# Nanobody substitutions against a DUF4258 domain-containing protein

The target is a bacterial DUF4258 domain-containing protein.

Target sequence: MEGTKYFRDMLEERGINPSWVERAITTPEKVEDHDDGTRHFLRRIEEHENRWLRVVVNMRSQPNKAVTAFFDRRMRDKK

Starting nanobody sequence, numbered sequentially: EVQLVESGGGTVQPGGSLRLSCEVSGTDVGTSAVGWDRQAPGKQRELVATILSDGGEYYADSVKGRFAISRDKDKNTVYLEMNNLKPEDTAVYYCDVLYWDDDDLVFFRSWGQGTQVTVSS

A model of the two together, with the target as the first chain:
Amino acid sequence: MEGTKYFRDMLEERGINPSWVERAITTPEKVEDHDDGTRHFLRRIEEHENRWLRVVVNMRSQPNKAVTAFFDRRMRDKK
Amino acid sequence: EVQLVESGGGTVQPGGSLRLSCEVSGTDVGTSAVGWDRQAPGKQRELVATILSDGGEYYADSVKGRFAISRDKDKNTVYLEMNNLKPEDTAVYYCDVLYWDDDDLVFFRSWGQGTQVTVSS
Repeated sequence: MEGTKYFRDMLEERGINPSWVERAITTPEKVEDHDDGTRHFLRRIEEHENRWLRVVVNMRSQPNKAVTAFFDRRMRDKK
Repeated sequence: EVQLVESGGGTVQPGGSLRLSCEVSGTDVGTSAVGWDRQAPGKQRELVATILSDGGEYYADSVKGRFAISRDKDKNTVYLEMNNLKPEDTAVYYCDVLYWDDDDLVFFRSWGQGTQVTVSS
């Protein structure tokens, strides 16, 4: 397949363990519903210096698909 | 195509027990993260219990010690054993699965009516 960027490839590029994403979606510390139809799942990842992982899921697609994940530095001062 | 079929709900007295079942097709429950959530009238949906793909289990504080999640790989079925049921456990229960479809991570929740659990005298 040509240059399509898949969610798994994004995780690898960013050094994000897929198990961290699972944990964030299933046991989030914070959840945000956004106007663009996405739900953001946030969880600190103990193995990664307790940094906040944000996982974005498209809630309008059937089935719902993860869109992106990244460590959100804007959350650095929150507990 | 993933499909989820929930069953096992009903009406019980406080202190009673129920076992919910979720038959899964289209993905392997043994390699997925699977779980249950619930929604009571007028309240937000809450996570109840989850088994992660690596076998780790999570329970909401409100059900810890009373509920047990499990899966049967041979039947591709997820269970929720509910013991010492309380009126606050009254809700519609939904099962969910989080799985890889090739390189996409998919969160599939039941579209049906769920399964109603009612705890009343």

Every structure and binding outcome described here comes from computation rather than experiment.

1. The mutant with Ser53 to Trp in the binder's CDR2 and Trp100 to Asp in its CDR3 is predicted to have far lower affinity than the starting design. Ser53 originally hydrogen-bonds to target Glu22, while Trp100 lies against target Phe7, Arg8 and Leu11. The mutant cannot be placed reliably on the target, so crowding at 53 and lost aromatic packing at 100 are only possible explanations. The starting nanobody remains the best design so far.

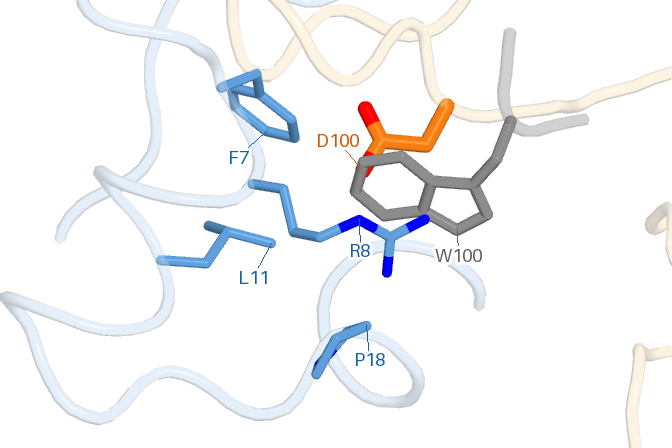
Trp100 to Asp is laid onto the earlier pose near target Phe7, Arg8 and Leu11, with the old side chain gray, the new one orange and target residues blue. The close-ups each come from a single predicted structure, whose polar contacts are dashed; only those that persist from model to model count as bonds in the text.

2. After Tyr99 to Ile and Asp103 to Phe, both in CDR3, predicted binding deteriorates. Phe103 keeps the contact with target Tyr6 and the backbone hydrogen bond to target Arg8, but a neutral ring cannot replace the salt bridge to that arginine. Ile99 loses a marginal contact with target Pro63. New contacts from binder Trp100 and Val106 apparently do not compensate, and neither substitution is kept.

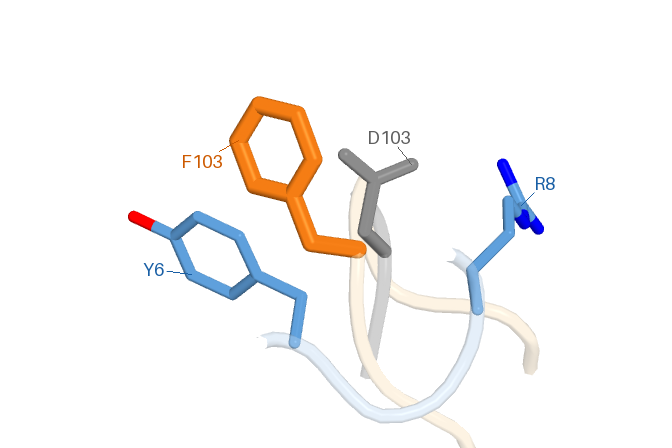
Asp103 to Phe is shown beside target Tyr6 and Arg8.

3. The binder carrying Tyr58 to Gln in CDR2 and Phe108 to Ile in CDR3 is predicted to fall far short of the best design so far. The original rings rest on target Thr27 and Pro63, respectively. Losing two broad packing surfaces may be the cause, but the mutant has no dependable pose in which to check this. Both substitutions are dropped.

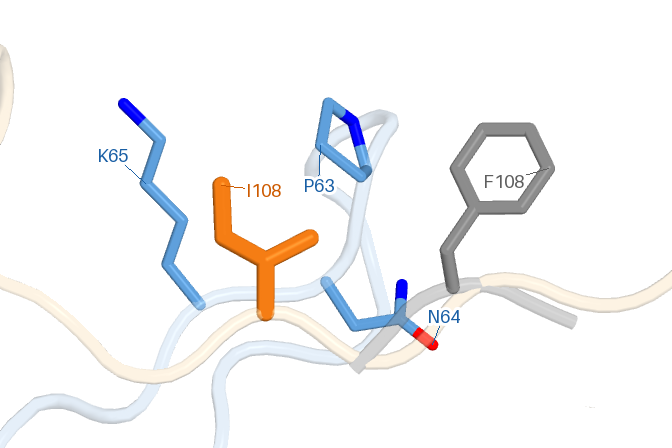
Phe108 to Ile is laid onto the earlier pose beside target Pro63, Asn64 and Lys65.

4. The CDR2 mutant Leu52 to Met is modelled as about as effective a binder as the best design so far. Leucine only grazes target Glu22 and Thr26, whereas the longer, flexible methionine settles against target Glu22 and Arg23. The added contact brings no clear benefit, so Leu52 stays.

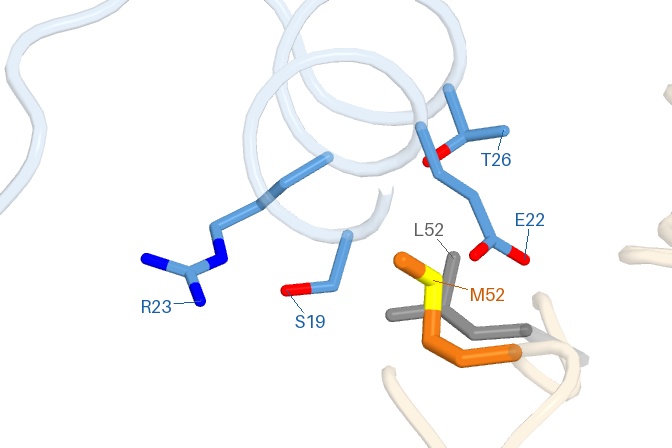
Leu52 to Met is shown with target Ser19, Glu22, Arg23 and Thr26.

5. With Asp102 to Trp and Leu105 to Gly in CDR3, the nanobody is expected to bind far more avidly than the best design so far. Leu105 originally sits among target Phe7, Val21 and Ala66 and pairs with the Ala66 backbone. In the mutant the pose shifts: Gly105 pairs with the backbone of target Arg8, and binder Val106 moves against target Phe7, Lys65 and Ala66. Trp102 only brushes Arg8, losing the hydrogen bond made by the Asp102 backbone. Glycine's flexibility may let the loop seat itself better, although this pair cannot separate the two effects. Both substitutions are carried forward.

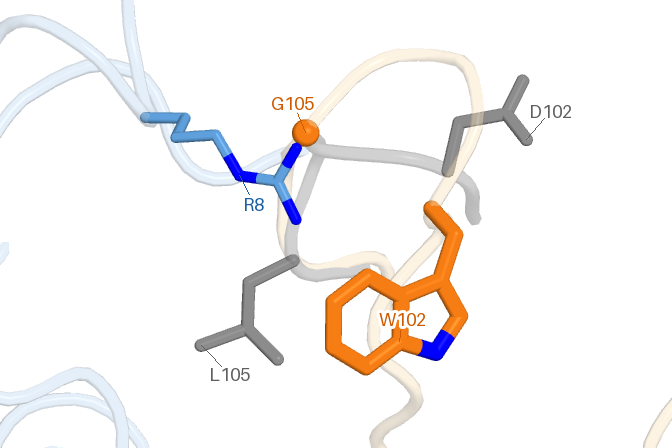
Leu105 to Gly and Asp102 to Trp are shown near target Arg8, with the old binder laid onto the new pose.

6. Val106 to Thr in CDR3 seems, by prediction, to enhance affinity. Threonine has nearly the same branched shape as valine and preserves the contacts with target Phe7 and Lys65. Its hydroxyl also replaces simple packing against target Ala66 with a hydrogen bond to that residue's backbone. Satisfying a polar group without adding bulk probably explains the gain, and this mutant becomes the best design so far.

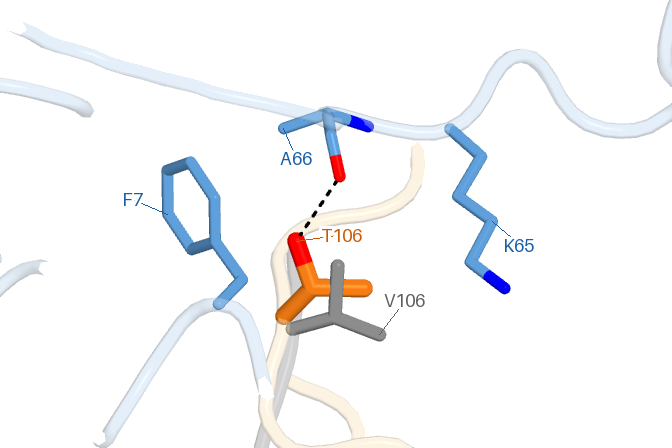
Val106 to Thr is shown with target Phe7, Lys65 and Ala66.

7. The CDR3 pair Asp103 to Ile and Arg109 to Leu is computed to be affinity-lowering. Arg109 lies against target Ile25 and hydrogen-bonds to its backbone. Leucine, shorter and without a side-chain donor, retains only the main-chain bond to target Asn64. Asp103 now has little contact to lose, which makes position 109 the likelier, though unproven, cause. Neither substitution is kept.

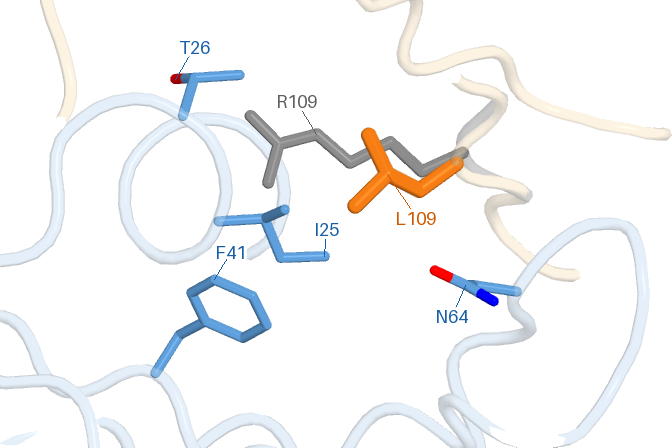
Arg109 to Leu is shown with target Ile25, Thr26, Phe41 and Asn64.

8. After Phe107 to Asn in CDR3, modelled binding deteriorates sharply. In the best design so far, Phe107 covers target Pro18, Val21 and Glu22 while its backbone pairs with target Ala66. The small, polar asparagine bonds to target Asn64 instead. The pose shifts, and binder Leu98 and Trp100 lose packing as well. The ring appears to hold the loop in position, and it is retained.

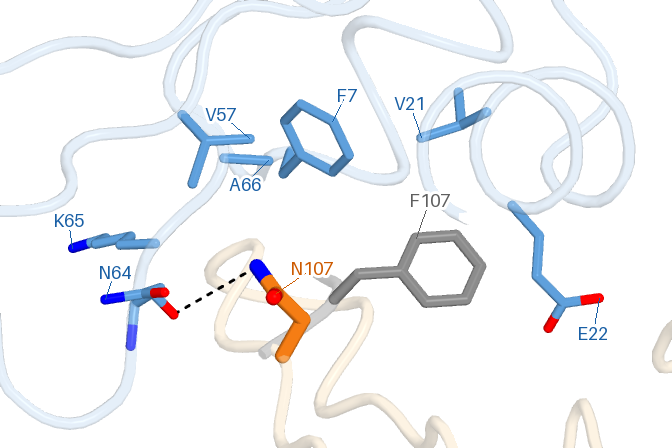
Phe107 to Asn is shown among target Phe7, Val21, Glu22, Asn64 and Ala66.

9. Carrying Leu98 to Ile and Phe108 to Leu in CDR3, the nanobody greatly underperforms the best design so far in predicted binding. Ile98 still reaches target Ile25 and Thr26 but loses Glu22, while Leu108 meets the same target residues as the ring did, Pro63 and Lys65. Binder Asp104 even gains a salt bridge to Lys65. These modest contact changes do not explain so large a loss. The pair is discarded.

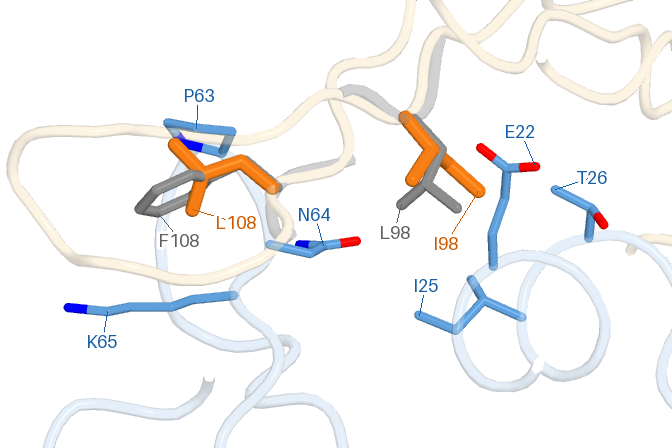
Phe108 to Leu and Leu98 to Ile are shown with target Glu22, Ile25, Thr26, Pro63 and Lys65.

10. The mutant with Thr106 to Glu and Arg109 to Val in CDR3 is predicted to be a weaker binder than the best design so far. Glu106 touches target Tyr6 and Lys65 but gives up target Phe7 and the hydrogen bond to Ala66. Val109 still contacts target Ile25 but cannot hydrogen-bond to it through its side chain. Either lost bond could matter, as could the altered packing of binder Phe107, and neither substitution is kept.

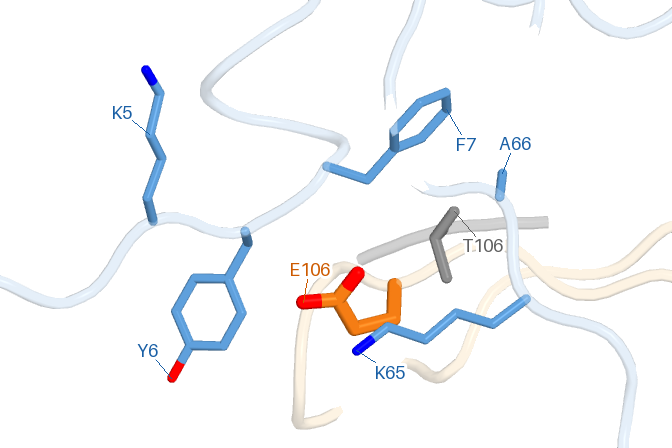
Thr106 to Glu is shown with target Tyr6, Phe7, Lys65 and Ala66.

11. With Thr106 to Tyr and Phe108 to Trp, the nanobody is expected to bind less avidly than the best design so far. Tyr106 leaves target Phe7 and Ala66 to lie against Pro63 and Lys65, and Trp108 keeps only target Pro63. The pose shifts, adding CDR2 contacts with target Ser19 and Arg23 while binder Leu98 and Trp100 lose packing. The larger rings may not fit the earlier arrangement, and both are dropped.

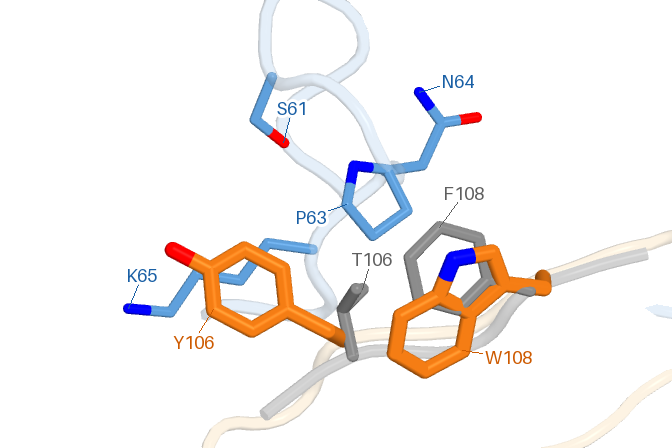
Thr106 to Tyr and Phe108 to Trp are shown near target Pro63, Asn64 and Lys65, with the old binder laid onto the new pose.

12. Thr50 to Val in CDR2 with Phe107 to Leu in CDR3 seems to diminish computed affinity greatly. Position 50 makes only glancing contact in either form. Leu107 loses the ring's contacts with target Pro18, Val21 and Glu22, and its backbone partner changes from target Ala66 to Asn64. Neighbouring binder Thr106 also loses its hydrogen bond. This suggests that hydrophobicity alone is insufficient at 107, although that substitution is not tested alone. Neither is carried forward.

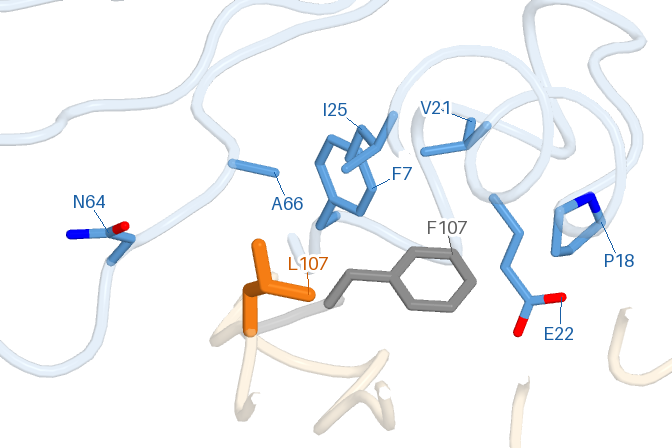
Phe107 to Leu is shown among target Pro18, Val21, Glu22, Asn64 and Ala66.

13. The combination of Thr106 to Val and Arg109 to Leu is predicted to be strongly affinity-lowering. It removes the side-chain hydrogen bonds to the backbones of target Ala66 and Ile25, along with the packing of position 109 on Ile25. Mutant 6 already favors threonine over valine, and losing the arginine plausibly adds to the cost. Thr106 and Arg109 both stay.

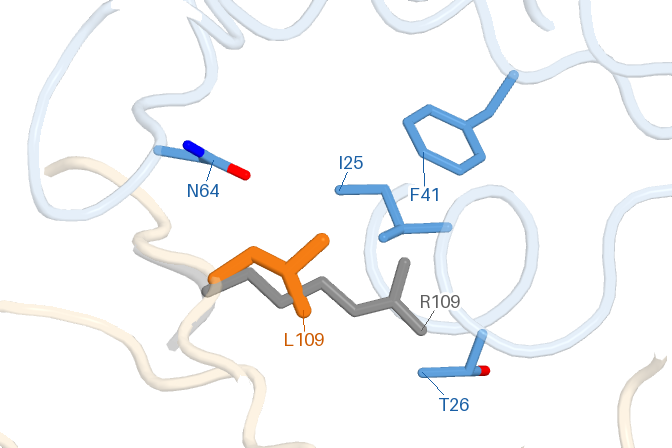
Arg109 to Leu is shown near target Ile25, Thr26, Phe41 and Asn64.

14. After Trp100 to Asp and Arg109 to Leu in CDR3, computed binding deteriorates severely. Trp100 rests against target Arg8, whereas aspartate scarcely reaches it despite the complementary charge. Leu109 again loses target Ile25, and binder framework Arg45 comes close to target Arg39, where like charges may repel. Any of these changes could contribute, and the mutant is set aside.

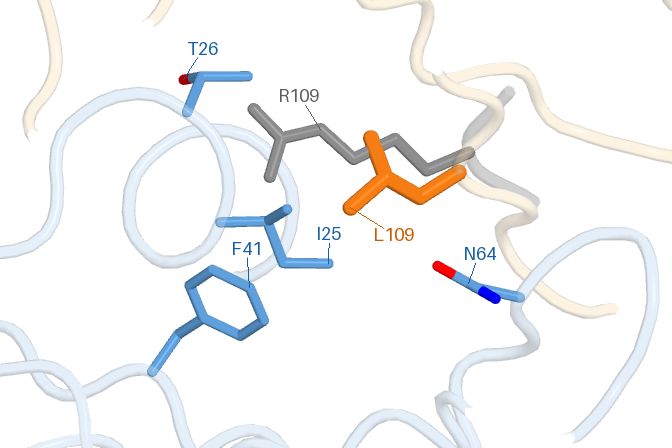
Arg109 to Leu is drawn with target Ile25, Thr26, Phe41 and Asn64.

15. The binder carrying Leu98 to Ile and Thr106 to Tyr is predicted to underperform the best design so far. Ile98 loses target Glu22 and Ile25 and only skims Thr26. Tyr106 lies on target Pro63 and Lys65 without the bond to Ala66, and in the shifted pose binder Gly105 no longer pairs with target Arg8. The resemblance to mutant 11 suggests that a ring at 106 displaces the loop. Neither substitution is kept.

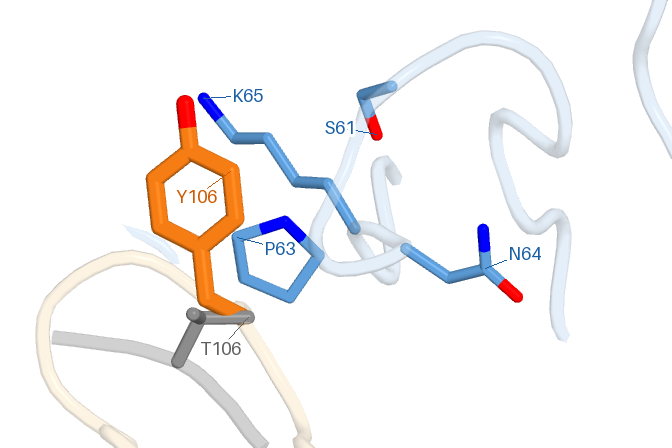
Thr106 to Tyr is shown near target Ser61, Pro63 and Lys65, with the old binder laid onto the new pose.

16. The single CDR3 mutant Gly105 to Leu is modelled as a far weaker binder than the best design so far. Leucine keeps the backbone bond to target Arg8 and adds packing against target Tyr6 and Arg8, so the contacts do not account for the result. The loop may need a backbone shape that glycine adopts more easily. This reversal isolates one half of mutant 5 and supports the value of Gly105, which stays.

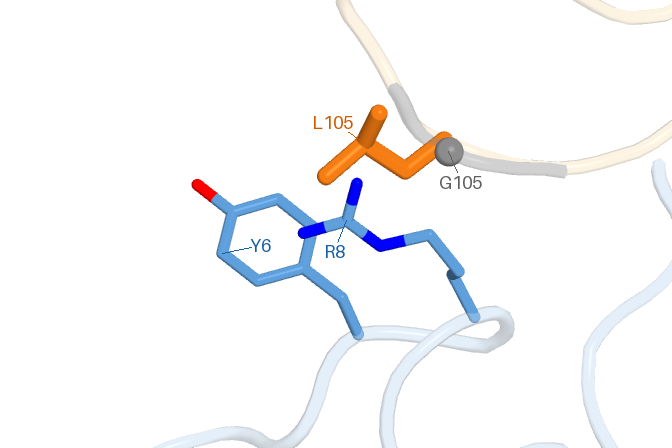
Gly105 to Leu is shown beside target Tyr6 and Arg8.

17. With Phe107 to Met, the nanobody is expected to bind less avidly than the best design so far. Methionine preserves the backbone bond to target Ala66 and the contact with Val21, but trades target Pro18 and Glu22 for Phe7, which binder Thr106 no longer touches. A flexible nonpolar chain seems to replace the ring only in part, consistent with a smaller penalty than asparagine incurs. Phe107 is retained.

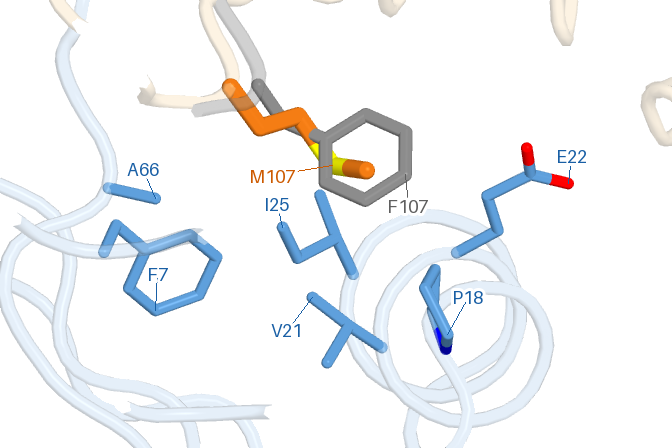
Phe107 to Met is shown among target Phe7, Pro18, Val21, Glu22 and Ala66.

18. Thr106 to Trp with Phe108 to Val seems to diminish predicted affinity greatly. Like tyrosine, Trp106 lies against target Pro63 and Lys65 and forfeits Phe7 and Ala66. The smaller Val108 keeps target Pro63 but loses Lys65, and binder Phe107, between the two, comes away from target Val21 and Glu22. The pair probably disturbs this whole stretch of CDR3, and it is discarded.

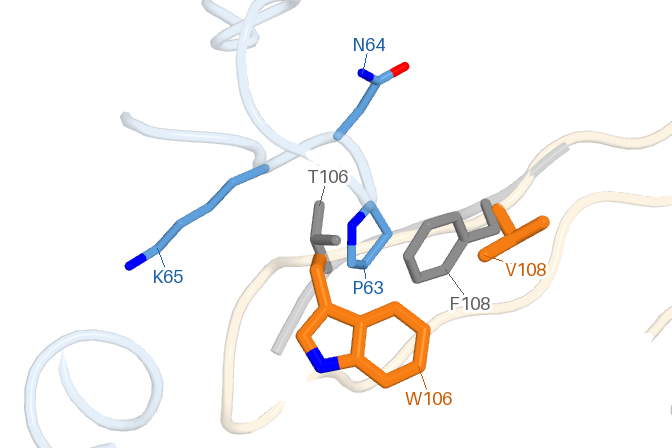
Thr106 to Trp and Phe108 to Val are shown near target Pro63, Asn64 and Lys65, with the old binder laid onto the new pose.

19. The CDR3 pair Tyr99 to Trp and Asp104 to Glu is computed to be affinity-enhancing. The larger ring of Trp99 rests on target Pro63, which tyrosine only grazes. Asp104 has just a faint contact with target Tyr6, whereas Glu104, one methylene longer, forms a salt bridge with target Lys65. It also lies against target Thr4 and hydrogen-bonds to it through both side chain and backbone. Greater reach may help at either position, and both substitutions are kept.

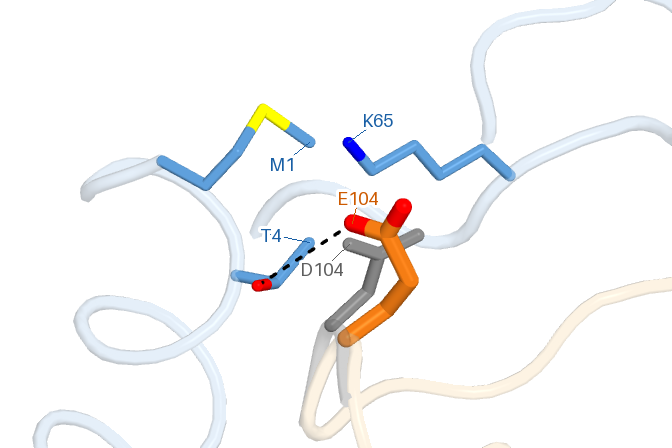
Asp104 to Glu is shown with target Met1, Thr4 and Lys65.

The best design overall is mutant 19, which carries Tyr99 to Trp, Asp102 to Trp, Asp104 to Glu, Leu105 to Gly and Val106 to Thr. Its interface is modelled with confidence, and it is predicted to bind far better than the starting nanobody.

Final sequence: EVQLVESGGGTVQPGGSLRLSCEVSGTDVGTSAVGWDRQAPGKQRELVATILSDGGEYYADSVKGRFAISRDKDKNTVYLEMNNLKPEDTAVYYCDVLWWDWDEGTFFRSWGQGTQVTVSS

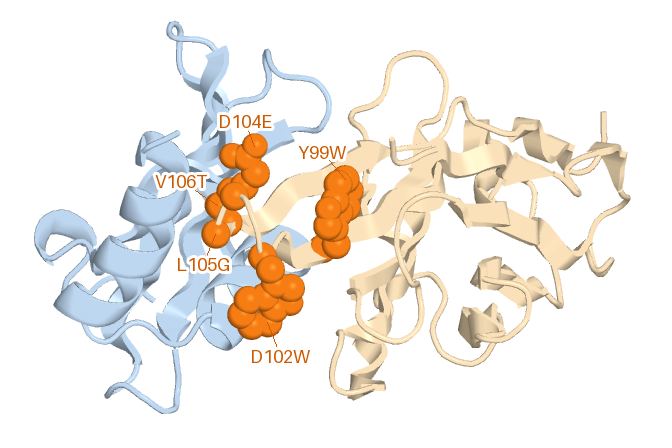
The final complex is shown with the target pale blue, the binder pale orange and the side chains that differ from the start as orange spheres.

Against this target, the predictions favor a CDR3 whose backbone pairs with target Arg8, Ala66 and Asn64 through binder positions 105, 107 and 109. Single substitutions give the clearest preferences: glycine at 105, a small hydroxyl-bearing threonine at 106 to bond with target Ala66, and phenylalanine at 107 to cover target Pro18, Val21 and Glu22.

Paired substitutions give less certain support to a long acidic side chain at binder position 104 near target Thr4 and Lys65, and to aromatic rings at 99 and 108 on target Pro63. They also favor binder Trp100 against target Phe7 and Arg8, and binder Leu98 and Arg109 against target Ile25. In CDR2, Ser53 and Tyr58 maintain contacts with target Glu22 and Thr27. Binder Trp102 has no demonstrated benefit of its own.

The predictions disfavor leucine at 105, large rings at 106, nonaromatic replacements at 100, 107 or 108, and aliphatic residues at 109. They reward side chains that keep the loop seated against the target's backbone more consistently than those that merely add contact.